Q: The target is tubulin-specific chaperone A from a diatom, possibly just one domain of it: MPLRNKGTTDPEKQLKIKASACKRLAKEAGYYEKEVKENEGKLAKMKADGRDPYDIKKFEEVLGESYMMVPDSKARLKKALEDLSLFLKNNSNVLDPESESMSEAKSIVATHSENDKETNDVDETKLDDLEEGEDF

The starting design is a 72-residue minibinder: DEIEELFDRLRAAMALIRELSRMVDRLMSSPESGNEAVLDIIEFLNDAITDLFDAYEEVKRELEREMERRQQ

Backbone model:
């Protein structure tokens, strides 16, 4: 009758993919944040050392790209986490509670719930200050 | 110039990462996202994006070494 069980609607595989997307986006967001901090330090040192202005300009362009990707990757991660959490809630009756995918998915949700609380404790003005204090 | 070429490789890698990420988003949003073959492609692309980030970092480290080499 419906074709959903002919390899098209395996909820365990859907869970695995949603969790994997969250892991990728979390790694991506963390990478951009780390890169921004490292590149800011590197640029400051290059300017203090009087490095070639062309090299400084090229490095600033790389930093600018990474800086712009931080809010984008965080927004996409938030959406992916909401999607994963909703999937777990709506499909718990058809998911194996002991599966590796379930264990991983719960760990991801728990981890980022703690990170969201930590981020929410940070004043929004800090985020505005970062935006205001960045030159290209 | 080695340094300029390395900068170009960094930009190309980031652009590719962005394009693959958008492709994954489109596949996950499509009606075909429940298909086993489509899910396999999504999984492959997610892994490829992760590998591209690792490659990006390796190129960046090489760029930093080359820039230090020129200063000395």

Where do they meet?

A: The binder's two helices lie along a mostly helical site. The target offers basic side chains such as Lys13, Arg24 and Arg76, an aromatic patch at Tyr31 and Tyr32, and a far end around Tyr54, Lys58 and Phe59. All structures and binding outcomes here are computed, not measured.

Q: Do asparagine in place of the binder's Glu4 and aspartate in place of Glu68 weaken or strengthen binding?

A: Neither; predicted binding is steady. Asn4 loses a hydrogen bond to target Tyr54, while Asp68 gains a salt bridge to target Arg51. These may offset each other, and the start remains the working design.

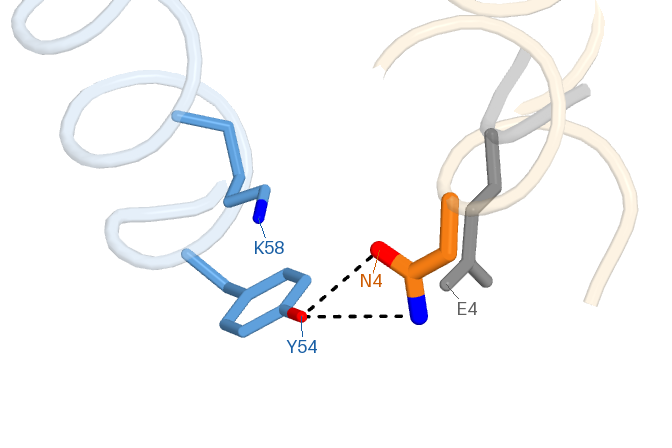
Asparagine (orange) in place of Glu4 (gray), with target Tyr54 and Lys58 in blue. The close-ups each come from a single predicted structure, whose polar contacts are dashed; the text follows the consensus of the predictions, so the two can differ.

Q: Is binding lost with leucine in place of Ser21 and aspartate in place of Glu64?

A: No, a gain is predicted, and both enter the working design. In the first helix, Leu21 gives up serine's hydrogen bonds to target Arg24 and Arg76 but still rests against Arg76. Position 64 only trades a graze of target Phe59 for one of Lys42. Leucine may suit arginine's hydrocarbon stem, though neither replacement is tested alone.

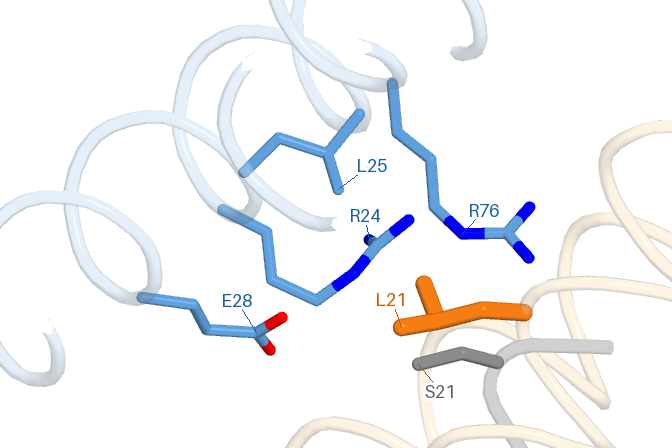
Leucine in place of Ser21, with target Arg24, Leu25, Glu28 and Arg76.

Q: Would you expect aspartate in place of Glu4 to loosen the binder's hold?

A: No, the modelled hold is about the same. The shorter acid still meets target Tyr54, but without the hydrogen bond or the salt bridge to target Lys58, so those bonds seem dispensable. Glu4 stays.

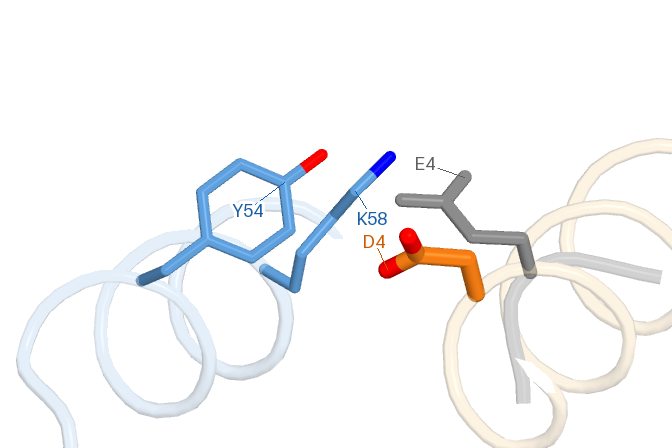
Aspartate in place of Glu4, with target Tyr54 and Lys58.

Q: Does glutamate in place of Met67 weaken or strengthen binding?

A: It greatly weakens predicted binding and is dropped. Met67, late in the second helix, lies against target Phe59, whereas glutamate finds no lasting partner. The binder shifts, and its Phe7 leaves target Val62. A charge probably cannot substitute for this nonpolar anchor.

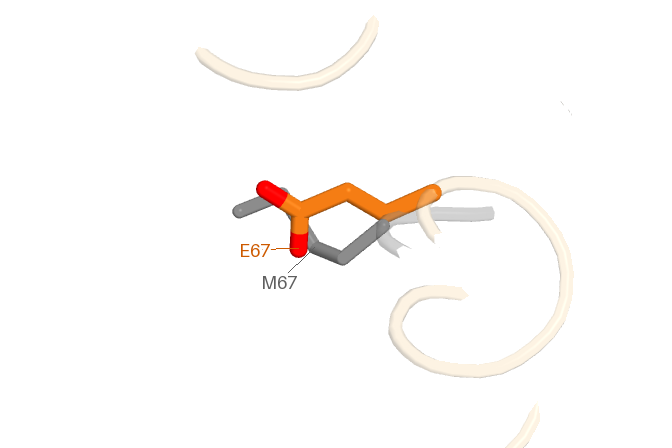
Glutamate in place of Met67, with the old binder laid onto the new pose and no target residue near enough to draw.

Q: Is binding lost with tryptophan in place of Asn46?

A: No, predicted binding improves, and Trp46 is kept. Asparagine offers a hydrogen bond to target Arg24; tryptophan spreads across target Ala21, Arg24 and Leu25, with a backbone hydrogen bond to Arg24. Binder Asp47 and Thr50 also bond to that arginine as Ile49 withdraws. The broad ring plausibly covers nonpolar surface while its neighbours satisfy the charge.

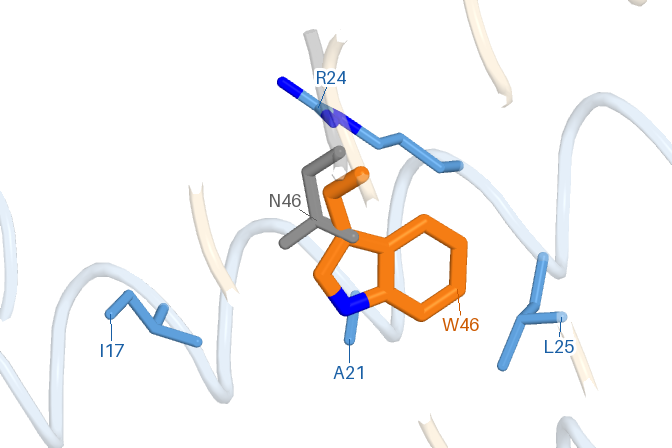
Tryptophan in place of Asn46, with target Ile17, Ala21, Arg24 and Leu25.

Q: Would lysine in place of Asp40 and valine in place of Gln71 loosen the hold?

A: Yes, it is predicted to loosen, so neither stays. Reversing the charge at 40 removes a salt bridge to target Lys13, while Val71 touches target Arg51 as glutamine does. The reversal is the likelier cause, though it is not isolated.

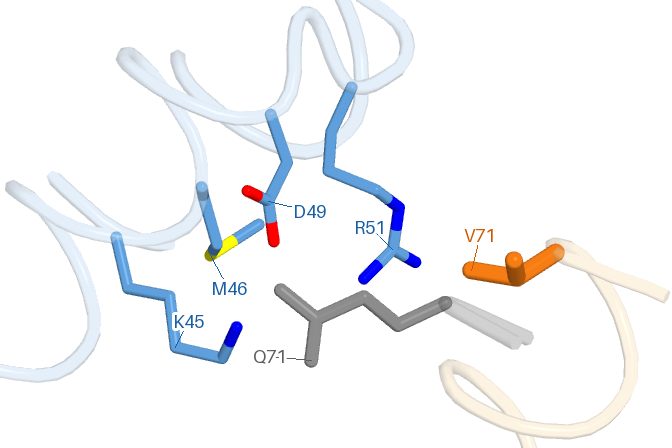
Valine in place of Gln71, with target Lys45, Met46, Asp49 and Arg51.

Q: Do serine in place of Glu4 and phenylalanine in place of Asp25 weaken or strengthen binding?

A: They weaken it in the prediction and are set aside. Ser4 loses the bonds to target Tyr54 and Lys58. Phe25 exchanges a salt bridge to target Lys79 for contact with target Leu25, Arg76, Lys79 and Ala80. Since Glu4's bonds seem dispensable, this basic patch may prefer an acid at 25.

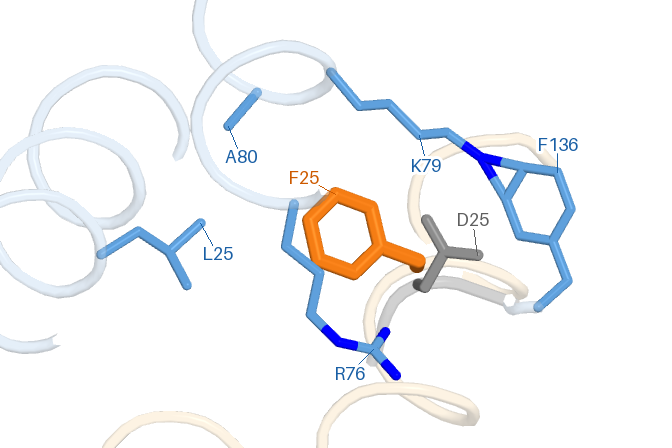
Phenylalanine in place of Asp25, with target Leu25, Arg76, Lys79 and Ala80.

Q: Is binding lost with aspartate in place of Trp46 and histidine in place of Lys60?

A: Yes, computed binding declines, and both are dropped. Asp46 pairs with target Arg24, but the ring's coverage disappears, along with the bonds from binder Asp47 and Thr50. His60 hydrogen-bonds to target Glu35 instead of Asn39. Given tryptophan's benefit alone, its removal probably matters most.

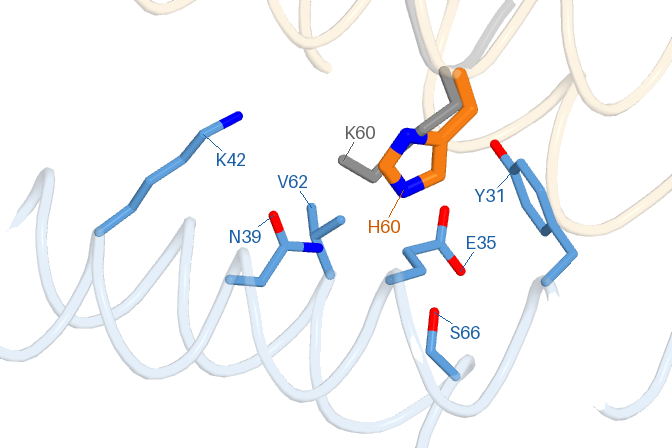
Histidine in place of Lys60, with target Tyr31, Glu35, Asn39 and Lys42.

Q: Would you expect valine in place of Arg11 and isoleucine in place of Leu21 to loosen the hold?

A: Yes, the modelled hold loosens, so the working design stands. Val11 touches target Glu61, Val62 and Glu65 but cannot keep arginine's salt bridge to Glu65. Ile21 stays against target Arg76 without the backbone hydrogen bond. Either loss could matter, and both new residues branch near the backbone, which helices generally disfavor.

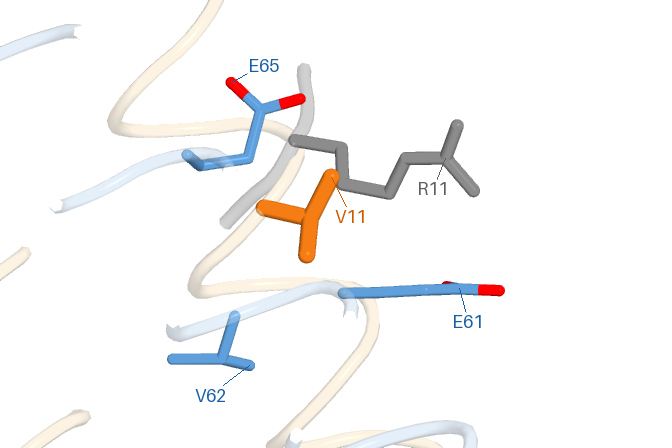
Valine in place of Arg11, with target Glu61, Val62 and Glu65.

Q: Do leucine in place of Met14 and valine in place of Ile42 weaken or strengthen binding?

A: They weaken predicted binding and are not kept. Leu14 remains on target Glu65 but meets Ser66 instead of Met69. Position 42 just brushes target Ile17 either way. Binder Phe53 and Tyr56 also lose some contact, so methionine's flexible reach may help seat the helices.

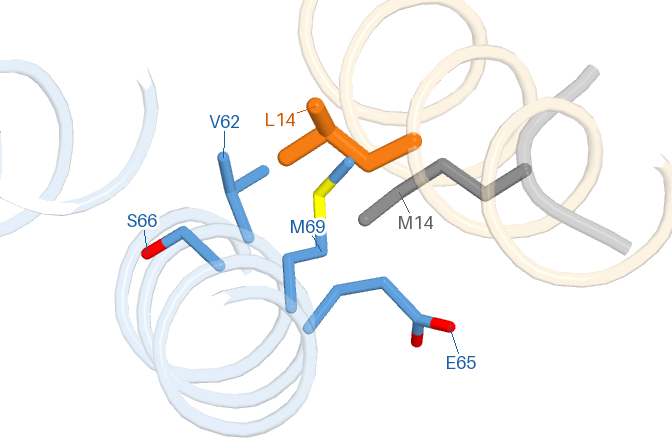
Leucine in place of Met14, with target Val62, Glu65, Ser66 and Met69.

Q: Is binding lost with phenylalanine in place of Glu4 and glutamate in place of Phe53?

A: Yes, it is predicted to decline, and the variant is discarded. Phe53 lies across target Glu28, Tyr31 and Tyr32. Glutamate still reaches the tyrosines but brings its charge near Glu28, and the binder shifts. Phe4 leans on target Tyr54 without polar bonds. Repulsion and the missing ring at 53 are plausible causes.

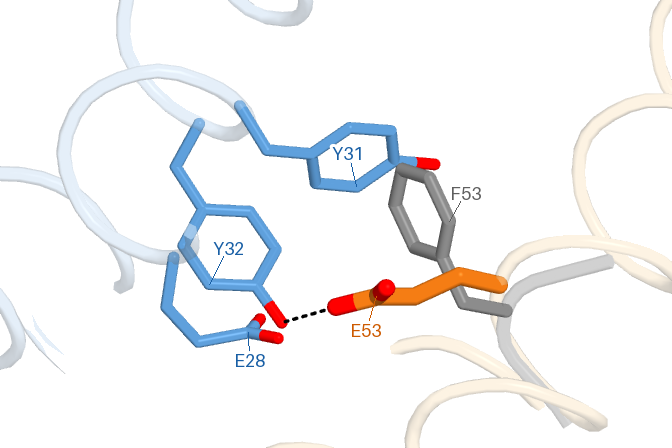
Glutamate in place of Phe53, with target Glu28, Tyr31 and Tyr32 and the old binder laid onto the new pose.

Q: Would tyrosine in place of Arg18 and phenylalanine in place of Leu21 loosen the hold?

A: No, the computed hold hardly changes. Tyr18 stays on target Met69 and adds a hydrogen bond to target Asp72. Phe21 reaches target Leu25 as well as Arg76, but loses the backbone hydrogen bond. The rings bring no evident net benefit, and neither is adopted.

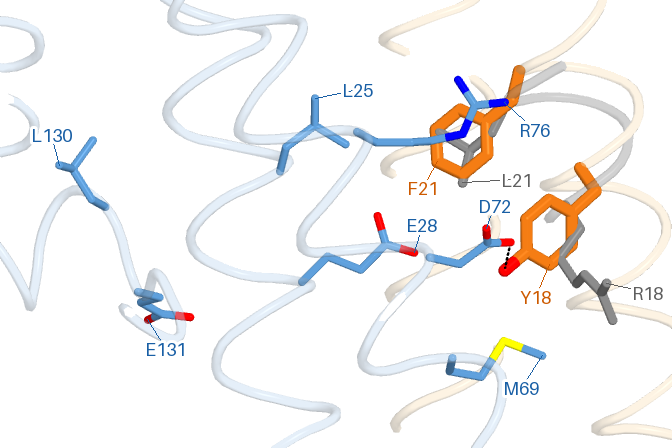
Tyrosine in place of Arg18 and phenylalanine in place of Leu21, with target Leu25, Met69, Asp72 and Arg76.

Q: Do valine in place of the binder's Ile17 and isoleucine in place of Leu21 weaken or strengthen binding?

A: They weaken it sharply in the prediction, and both are rejected. Position 17 merely skims the target, at Tyr32 before and Glu28 after. Ile21 again lacks the backbone hydrogen bond to target Arg76. Both variants carrying Ile21 fare worse, which casts suspicion on it, but the contacts don't explain so large a drop.

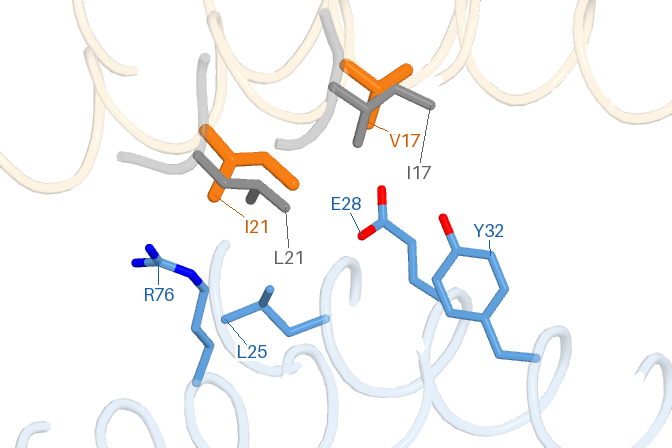
Isoleucine in place of Leu21 and valine in place of binder Ile17, with target Leu25, Glu28, Tyr32 and Arg76.

Q: Is binding lost with aspartate in place of Glu4, now that Trp46 is present?

A: No, predicted binding is preserved. This time aspartate keeps the bonds to target Tyr54 and Lys58. The outcome is similar with or without them, suggesting the acid's length matters little. Glu4 remains.

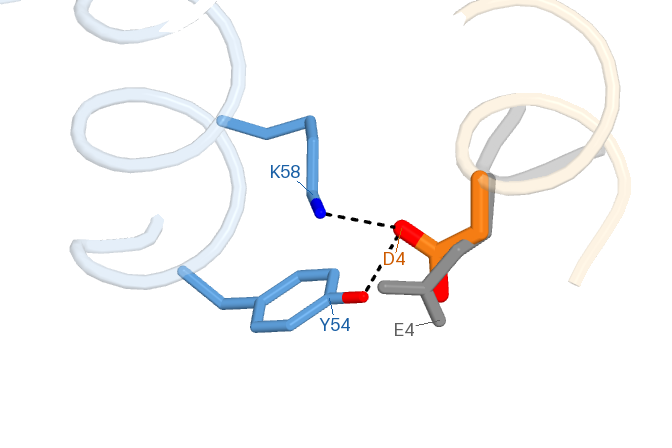
Aspartate in place of Glu4, beside target Tyr54 and Lys58.

Q: Would you expect phenylalanine in place of Leu39 and tryptophan in place of Ile49 to loosen the hold?

A: No, the expected hold is much the same. Phe39 retains target Gln14 and Ile17 but loses Lys13. Trp49 settles against target Arg24 and Glu28, where isoleucine scarcely reaches Glu28. Binder Met14 and Leu21 lose contacts, perhaps cancelling that gain. Neither replacement is kept.

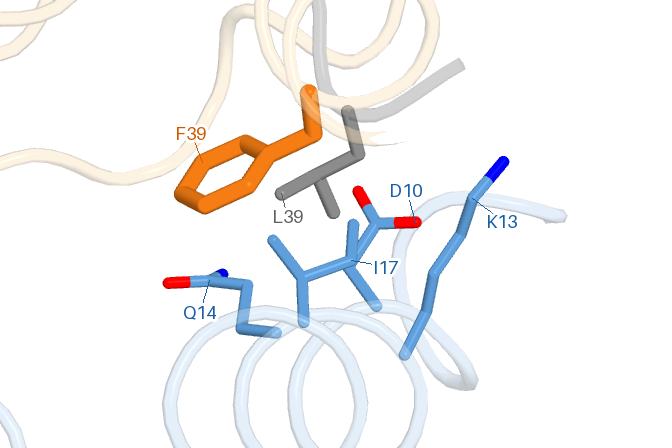
Phenylalanine in place of Leu39, with target Asp10, Lys13, Gln14 and Ile17.

Q: Do leucine in place of Ile3 and arginine in place of Glu57 weaken or strengthen binding?

A: They strengthen predicted binding, and both join the working design. Leu3 meets target Lys58, whereas isoleucine has no regular partner. Arg57 stays against target Tyr31, despite the like charge of target Lys27 nearby. Binder Asp1, Leu63 and Met67 gain contacts with target Tyr54, Val62 and Arg51, respectively. That end may seat better, but neither replacement can take sole credit.

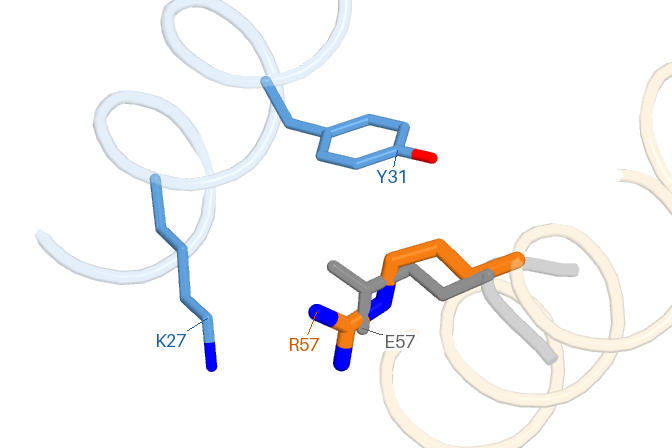
Arginine in place of Glu57, with target Lys27 and Tyr31.

Q: Is binding lost with valine in place of Met28 and alanine in place of Ser33?

A: Yes, modelled binding declines, so both are dropped. Met28 rests on target Lys18, and valine touches target Ile17 and Ala21 too. Position 33, in the binder's loop, stays marginal near target Gln14. The cost may lie farther off, where binder Asp1, Leu3 and Leu21 lose contacts.

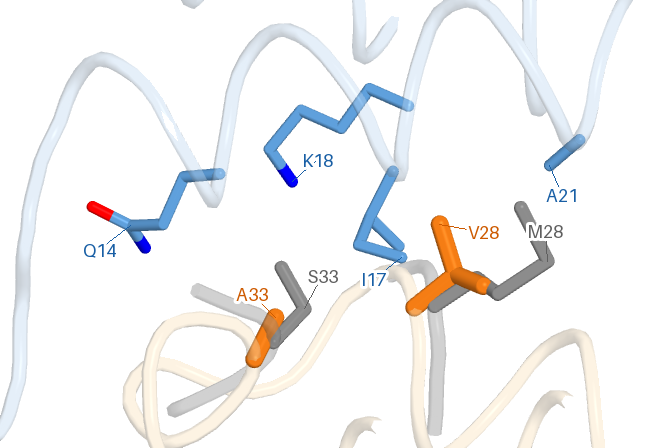
Valine in place of Met28 and alanine in place of Ser33, with target Gln14, Ile17, Lys18 and Ala21 and the old binder laid onto the new pose.

Q: Which design comes out best overall?

A: The one carrying Leu3, Leu21, Trp46, Arg57 and Asp64. It is predicted to bind far better than the start, with a confidently modelled interface: DELEELFDRLRAAMALIRELLRMVDRLMSSPESGNEAVLDIIEFLWDAITDLFDAYREVKRELDREMERRQQ

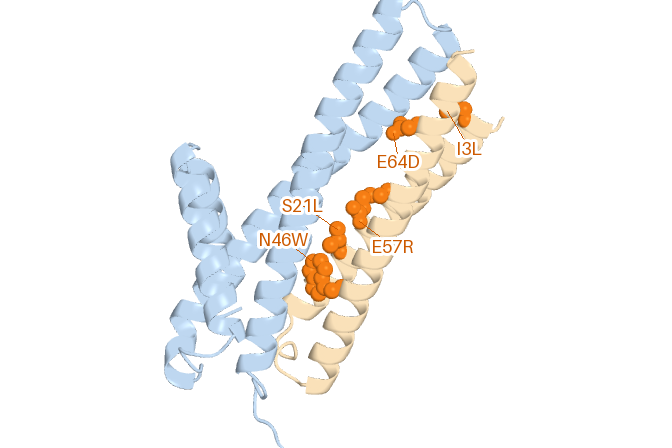
The final complex, with the target pale blue, the binder pale orange and side chains that differ from the start as orange spheres.

Q: What does this target want from a binder?

A: The predictions most clearly favor tryptophan at 46, over target Ala21, Arg24 and Leu25, and nonpolar methionine at 67, against target Phe59. Single replacements support both.

Paired replacements suggest keeping an aromatic ring at 53 by the target's tyrosines, methionines at 14 and 28, arginine at 11 near target Glu65, and acids at 25 and 40 facing target Lys79 and Lys13. Binder Leu21 with Asp64, and Leu3 with Arg57, are favored as pairs, while position 4 accepts either acid.

The predictions argue against acids at 46, 53 or 67 and, less certainly, against lysine at 40, isoleucine at 21 and valines in the first helix. They favor added bulk only selectively, since a larger ring can touch more of the target and leave expected binding no better.